# Designing a minibinder for [Ribosomal protein bS18]-alanine N-acetyltransferase

The target is [Ribosomal protein bS18]-alanine N-acetyltransferase from Legionellaceae.

Target sequence: MRPKIRPMQQNDIDRVYEIEVMSHRAPWSRDILSDCVLVGYDCRVIESKKRIEGYVICRYSFNVCHILNLCVAVSAQRKGYGRSLLRAVLSSLVNTNFDTVILEVRPSNVAALALYEKFGFRKDAIKEAYYQDENGYEDAILLKKLISKKQT

Starting binder sequence: MKKFKSHEELLYYAQGAEDLEEVAKAAVKQGFDLKKLIEANKKRAKRYPGGIREAMLLFIKYLEEELAKQ

All structures and binding outcomes here are computed, and none has been tested by experiment.

## The binder loop facing target Y60 and F62

For this binder, E18D/P49A is predicted to hinder binding greatly. In the starting design, which is the first running best, binder E18 lies against target Y60 and forms a backbone hydrogen bond with F62. Binder P49, in another loop, rests on target W28 and I32. Aspartate shortens the first side chain and alanine removes the ring of the second. No reliable pose emerges, and either change could be responsible.

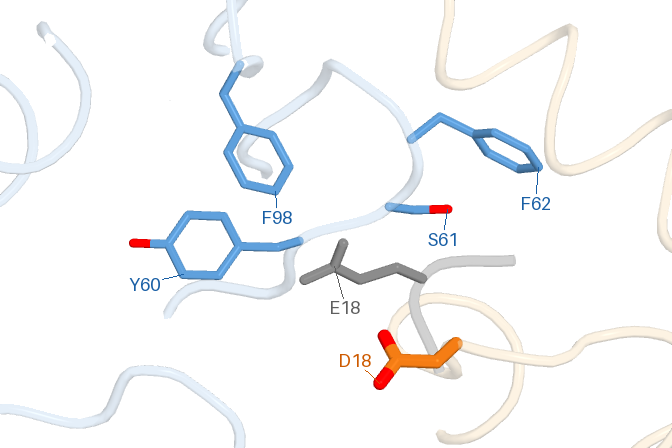
E18D near target Y60, S61, F62 and F98, with the old side chain in gray, the new one in orange and target residues in blue. Each close-up shows one of several predicted models, with close polar atoms joined by dashes; only those that persist from model to model count as bonds in the text.

Y12D/E18D renders the binder far less potent in the prediction. Binder Y12, in helix 1, covers target L38 and V39, a nonpolar patch that a short, charged aspartate would seem ill suited to shield. The complex is again uncertain, but E18D is common to both variants, so Y12D cannot be judged separately.

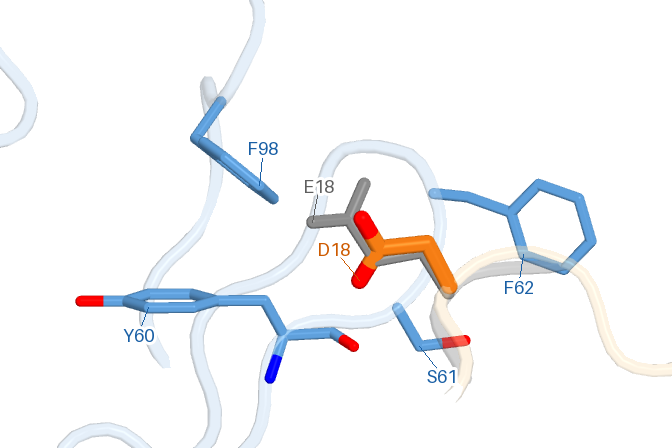
E18D beside target Y60, S61, F62 and F98, with the variant laid onto the earlier design's pose.

After A17E, the binder is expected to lose affinity relative to the running best. This loop position keeps its backbone hydrogen bond to target R59, but the glutamate gains no salt bridge, and neighbouring binder E18 loses its packing on target Y60. A second acid beside E18 may unsettle the loop. The starting design remains the running best.

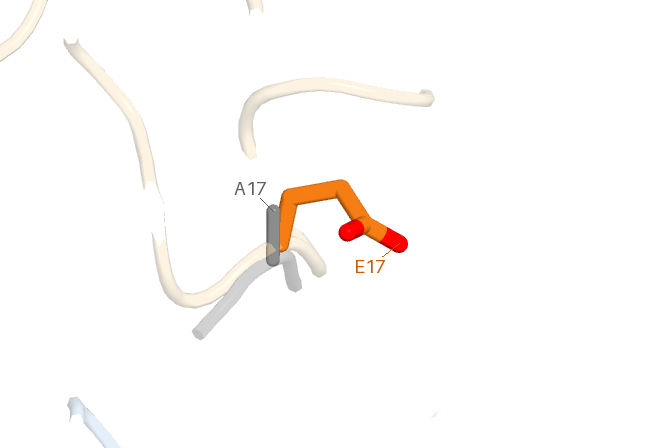
A17E, with no target residue close enough to be drawn.

## Binder helix 4 and the loops at the interface

The variant G50E/I52W is computed to be strongly destabilizing for binding. Binder G50, in the loop before helix 4, only grazes target Y130, while I52, within the helix, nestles against target W28, Y41 and L68. Tryptophan may be too bulky for that space, or the loop may need glycine's flexibility. Without a trustworthy pose, these explanations cannot be separated.

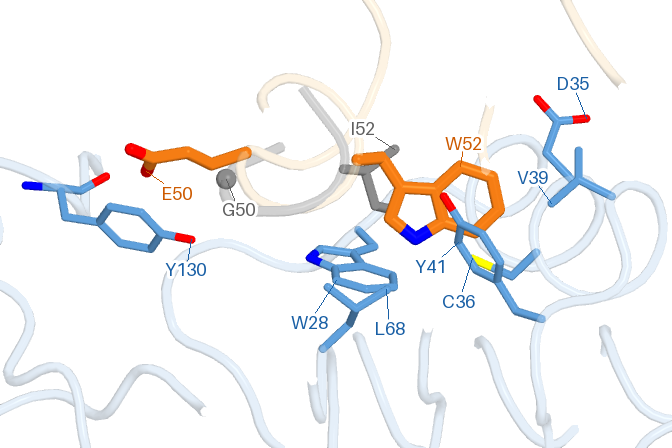
I52W and G50E laid onto the earlier design's pose, among target W28, D35, C36, V39, Y41, L68 and Y130.

By the model's reckoning, the E18N/E54S variant is a much weaker binder than the running best, and its placement is uncertain. Asparagine, like aspartate, shortens the reach of binder position 18 toward target Y60. Binder E54, in helix 4, forms a salt bridge with target K127 while lying near the like-charged E104. Serine would relieve that repulsion but also give up the bridge.

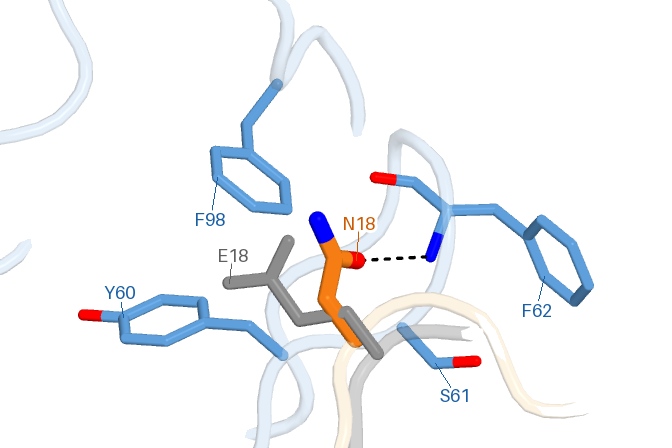
E18N beside target Y60, S61, F62 and F98.

On the computed evidence, A17Y/E54Y is a large loss for binding. One tyrosine puts a large ring on the binder loop that bonds to target R59, and the other removes the charge paired with target K127. Neither has contacts that can be read, since the binder finds no dependable position.

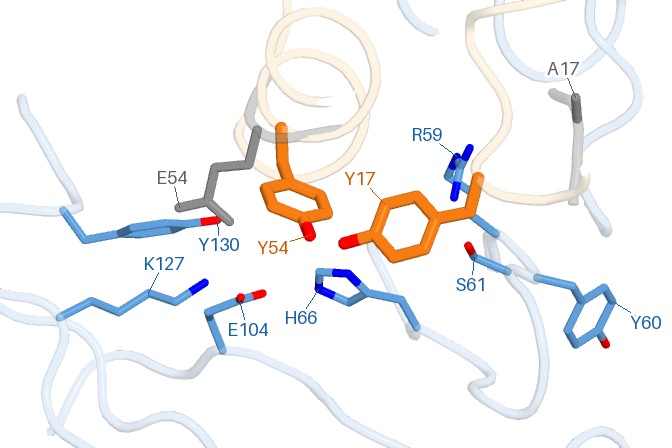
A17Y and E54Y laid onto the earlier design's pose, near target R59, Y60, S61, H66, E104, K127 and Y130.

For this binder, A17P/G51A is predicted to hinder binding severely, leaving no credible pose. Binder A17 and G51, the latter in helix 4, both bond through their backbones, to target R59 and Y130 respectively. Proline restricts the backbone and lacks an amide hydrogen, while alanine adds a methyl group where there was no side chain. Either might disturb these close approaches.

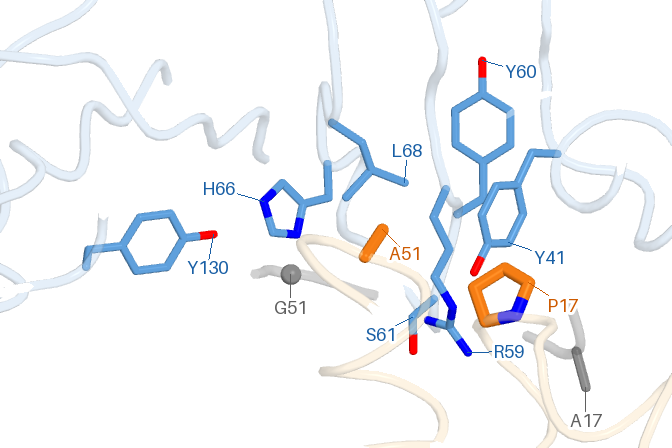
A17P and G51A laid onto the earlier design's pose, near target Y41, R59, Y60, S61, H66, L68 and Y130.

E54R alone renders the modelled binder far less potent. Arginine might in principle pair with target E104, but it also replaces the salt bridge to target K127 with a meeting of positive charges. No convincing complex forms, which suggests that the acid is worth more than its proximity to E104 costs. The starting design is still the running best.

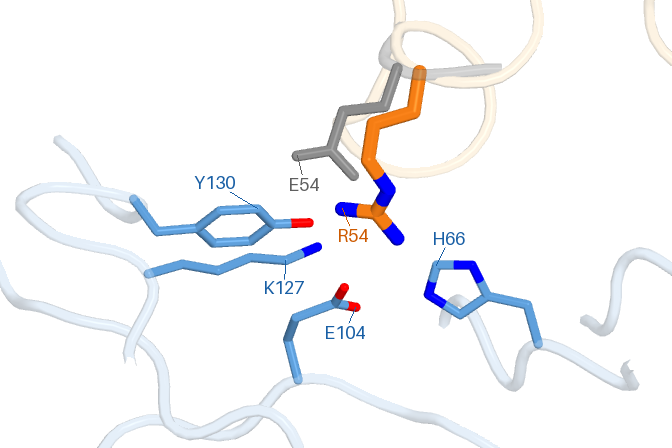
E54R laid onto the earlier design's pose, beside target H66, E104, K127 and Y130.

## Binder contacts around target W28, D35 and V39

After Y12K/R47K, the binder is expected to gain affinity over the running best. Binder Y12 had packed on target L38 and V39, whereas K12 only brushes V39. In helix 3, binder R47 had formed a salt bridge with target D35, whereas K47 merely skims I32. Binder I52 also loses its contact with target L68.

These losses do not explain the gain, and neither change can be credited alone. They do suggest that the aromatic ring and the D35 salt bridge are dispensable. This variant becomes the running best.

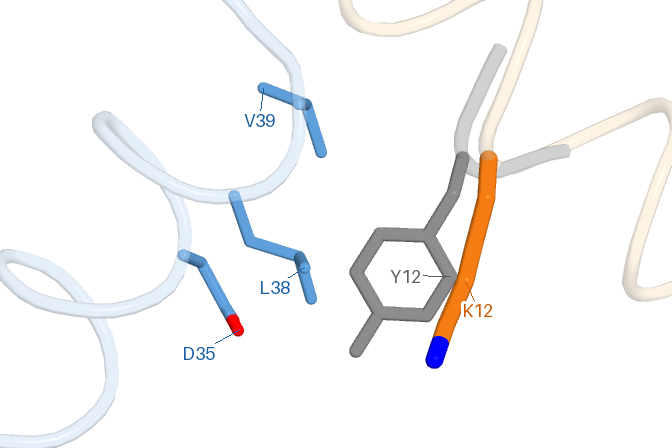
Y12K beside target D35, L38 and V39.

The variant L20F/P49K is computed to be highly destabilizing for binding, with no well-defined complex. Binder L20, in helix 2, has only marginal contact with target R59, so phenylalanine has little existing packing to build on. Lysine at binder position 49 puts a flexible, charged chain where a compact ring met target W28 and I32. The effects of the two changes remain entangled.

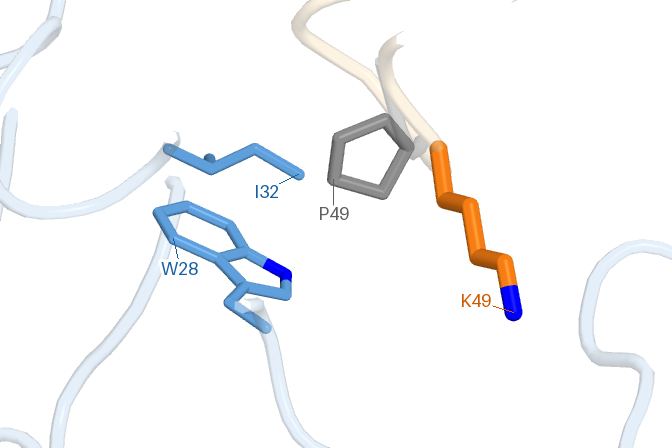
P49K laid onto the earlier design's pose, beside target W28 and I32.

By the model's reckoning, the Q15H/G51V variant is a far weaker binder than the running best. In helix 1, binder Q15 packs on target V39 and makes a backbone hydrogen bond to Y41. H15 still meets V39, packs on and bonds to Y41, and adds a backbone bond to R59. Binder V51 keeps the bond to target Y130 and newly touches W28, H66 and L68.

Meanwhile, binder E18 loses the backbone bond that it makes to target S61 in the running best. The added bulk may shift the binder at the loop's expense, although the contacts do not clearly account for so large a drop. More contact need not mean better predicted binding.

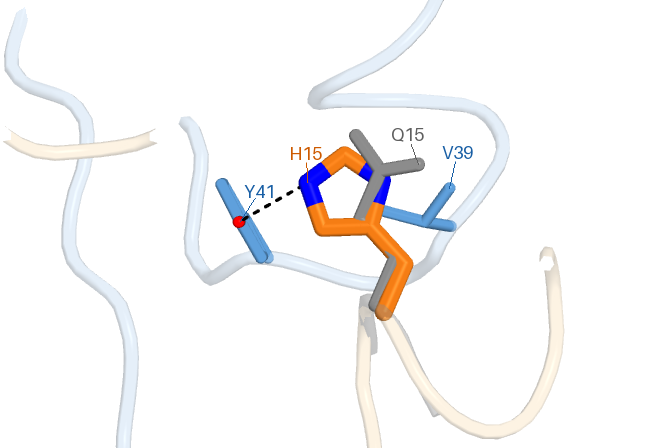
Q15H beside target V39 and Y41.

On the computed evidence, K47N/E54S is a heavy loss for binding, and the pose becomes unreliable. Binder K47 has only its light touch on target I32 to lose, whereas serine at position 54 forfeits the salt bridge to target K127. E54S is therefore the likelier cause, though it is not isolated here.

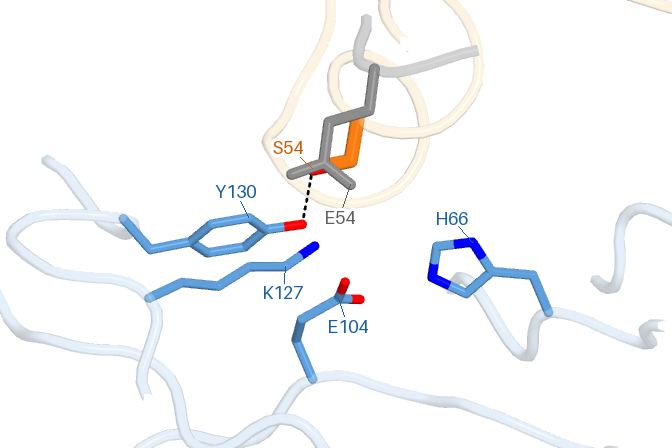
E54S beside target H66, E104, K127 and Y130.

For this binder, E54W is predicted to hinder binding sharply. Tryptophan removes any repulsion from target E104 and offers a broad packing surface, yet no secure pose results. Together with E54R, this single change points to a need for negative charge opposite target K127.

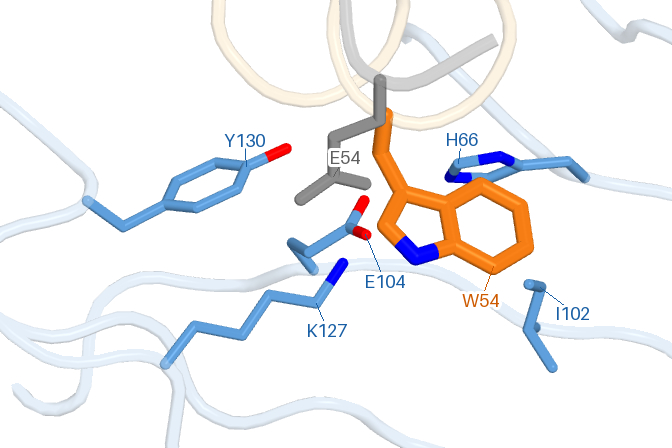
E54W among target H66, I102, E104, K127 and Y130.

P49A/A55S renders the binder much less potent in the model, and its position cannot be resolved. Alanine offers target W28 and I32 less surface than proline does. In helix 4, binder A55 packs on target R59, and serine brings a polar hydroxyl to that contact while favoring a helix less. Either could matter, and Y12K/R47K remains the running best.

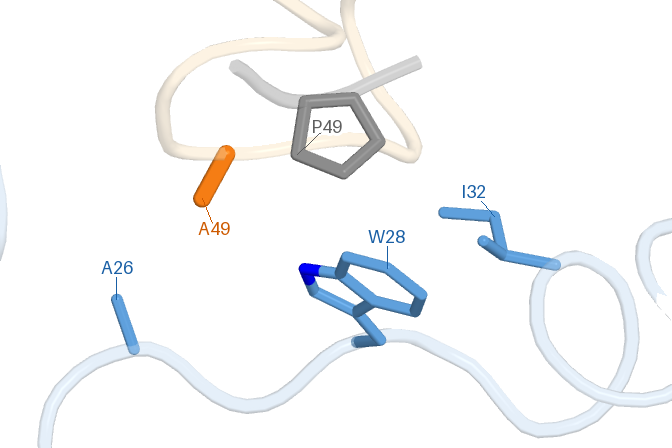
P49A beside target A26, W28 and I32.

## The end of binder helix 1 and the interface loops

After G16S/E18Q, the binder is expected to show higher affinity than the running best. Binder G16, at the end of helix 1, scarcely reaches target V39 and Y41. Serine packs on both and donates a hydrogen bond to the V39 backbone. Binder Q18 keeps the packing on target Y60, and its backbone bonds to F62, where that of E18 had bonded to S61. The backbones of binder A14 and Q15 also gain bonds to target R59.

Serine plausibly fills a small gap, while glutamine preserves glutamate's length without its charge. Their separate contributions are unknown, and both are carried into the new running best.

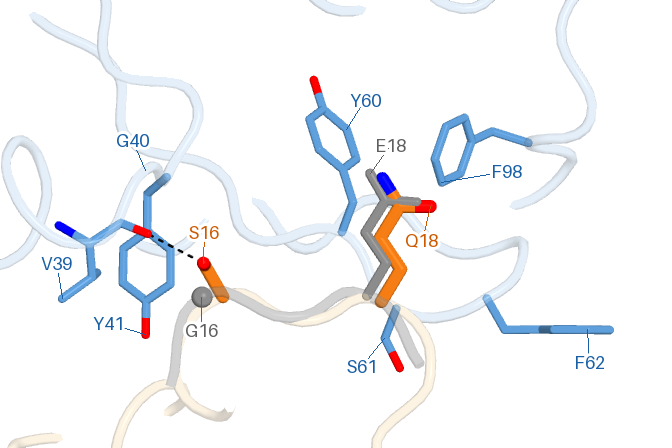
E18Q and G16S among target V39, G40, Y41, Y60, S61, F62 and F98.

The variant P49K is computed to be strongly destabilizing for binding, with no reliable placement. This time the change stands alone, so the loss belongs to binder position 49. Proline probably both stiffens the loop and presents a nonpolar ring to target W28 and I32, which would also fit the poor results of the variants carrying alanine there.

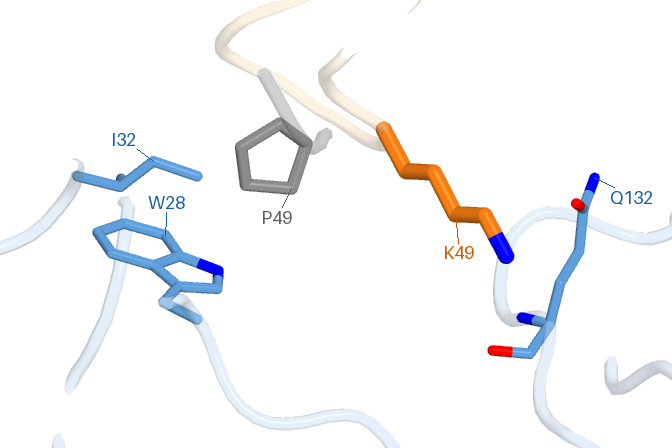
P49K laid onto the earlier design's pose, near target W28, I32 and Q132.

By the model's reckoning, the A17L/E54G variant is a much weaker binder than the running best. Leucine enlarges a binder residue that meets target R59 through its backbone. Glycine removes the charge facing target K127 and may loosen helix 4. The complex is too uncertain to apportion the loss, though it matches earlier results at both positions.

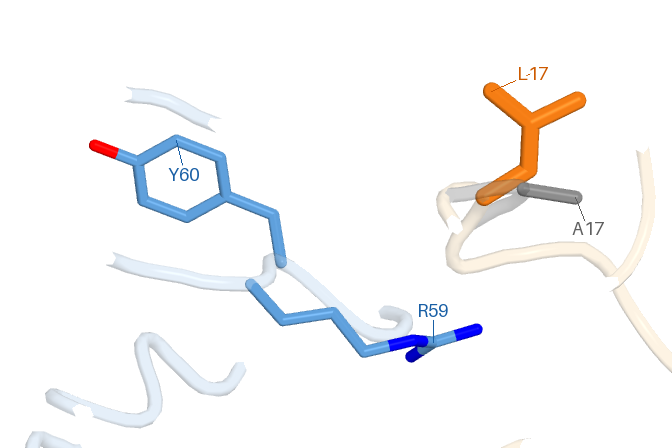
A17L laid onto the earlier design's pose, beside target R59 and Y60.

On the computed evidence, Q18L/L20K is a major loss for binding and yields no dependable pose. Leucine at binder position 18 lacks the length and polar tip of the glutamine lying on target Y60. Lysine at binder position 20 brings positive charge near target R59. Either may be at fault, and the running best stays unchanged.

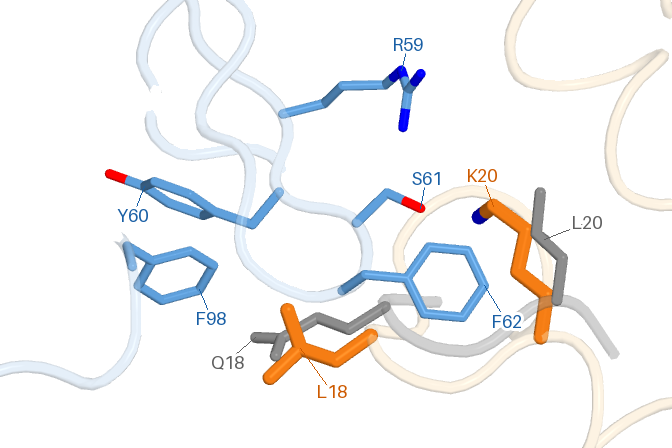
Q18L and L20K near target R59, Y60, S61, F62 and F98.

For this binder, Q15M is predicted to help binding. Like glutamine, binder M15 packs on target V39 and bonds through its backbone to Y41 and R59. Elsewhere, binder D19 now rests on target F62, and binder Y48 regains packing on target D35. Methionine is similarly unbranched but nonpolar, so it plausibly suits valine better without disturbing the backbone. The change is carried forward.

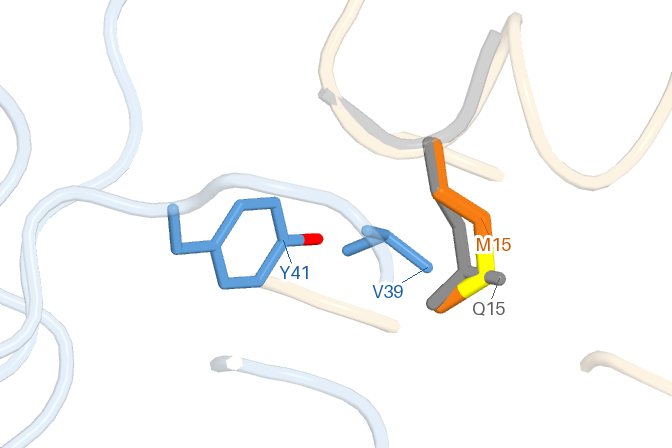
Q15M beside target V39 and Y41.

## The assembled interface

The best design overall carries Y12K/Q15M/G16S/E18Q/R47K. It is predicted to bind far better than the starting design, and its interface is modelled with confidence.

Final binder sequence: MKKFKSHEELLKYAMSAQDLEEVAKAAVKQGFDLKKLIEANKKRAKKYPGGIREAMLLFIKYLEEELAKQ

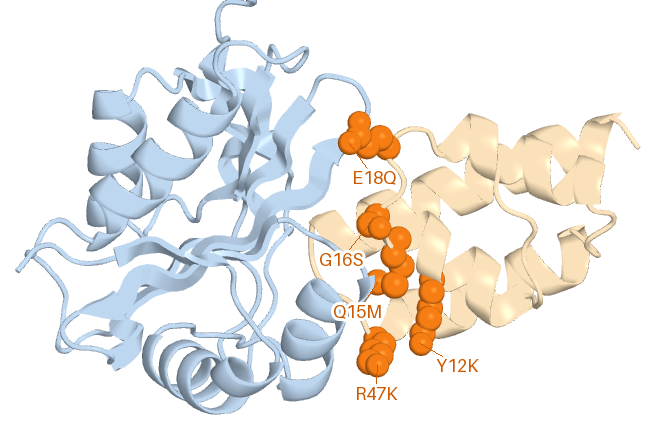
The whole final complex, with the target in pale blue, the binder in pale orange and side chains that differ from the start as orange spheres.

The predictions favor a binder that meets target V39, Y41 and R59 closely with the end of helix 1 and the following loop. Binder positions 14, 15 and 17 supply backbone hydrogen bonds to R59. Position 15 suits flexible, nonpolar methionine, position 16 accommodates a small hydrogen-bond donor, and position 17 does best as alanine. At position 18, glutamine or glutamate lies on target Y60, while shorter or nonpolar replacements appear only in poorly scoring pairs of changes. Lysine is acceptable at binder positions 12 and 47.

Across the rest of the interface, the predictions favor binder Y48 against target I32 and D35, P49 against W28 and I32, and an acid at position 54 opposite K127. Binder G51, I52 and A55 are best left compact against target Y130, W28/Y41 and R59 respectively, although they change only in pairs. The clearest things to avoid are lysine in place of P49, a basic or bulky aromatic residue in place of E54, and an acid at position 17.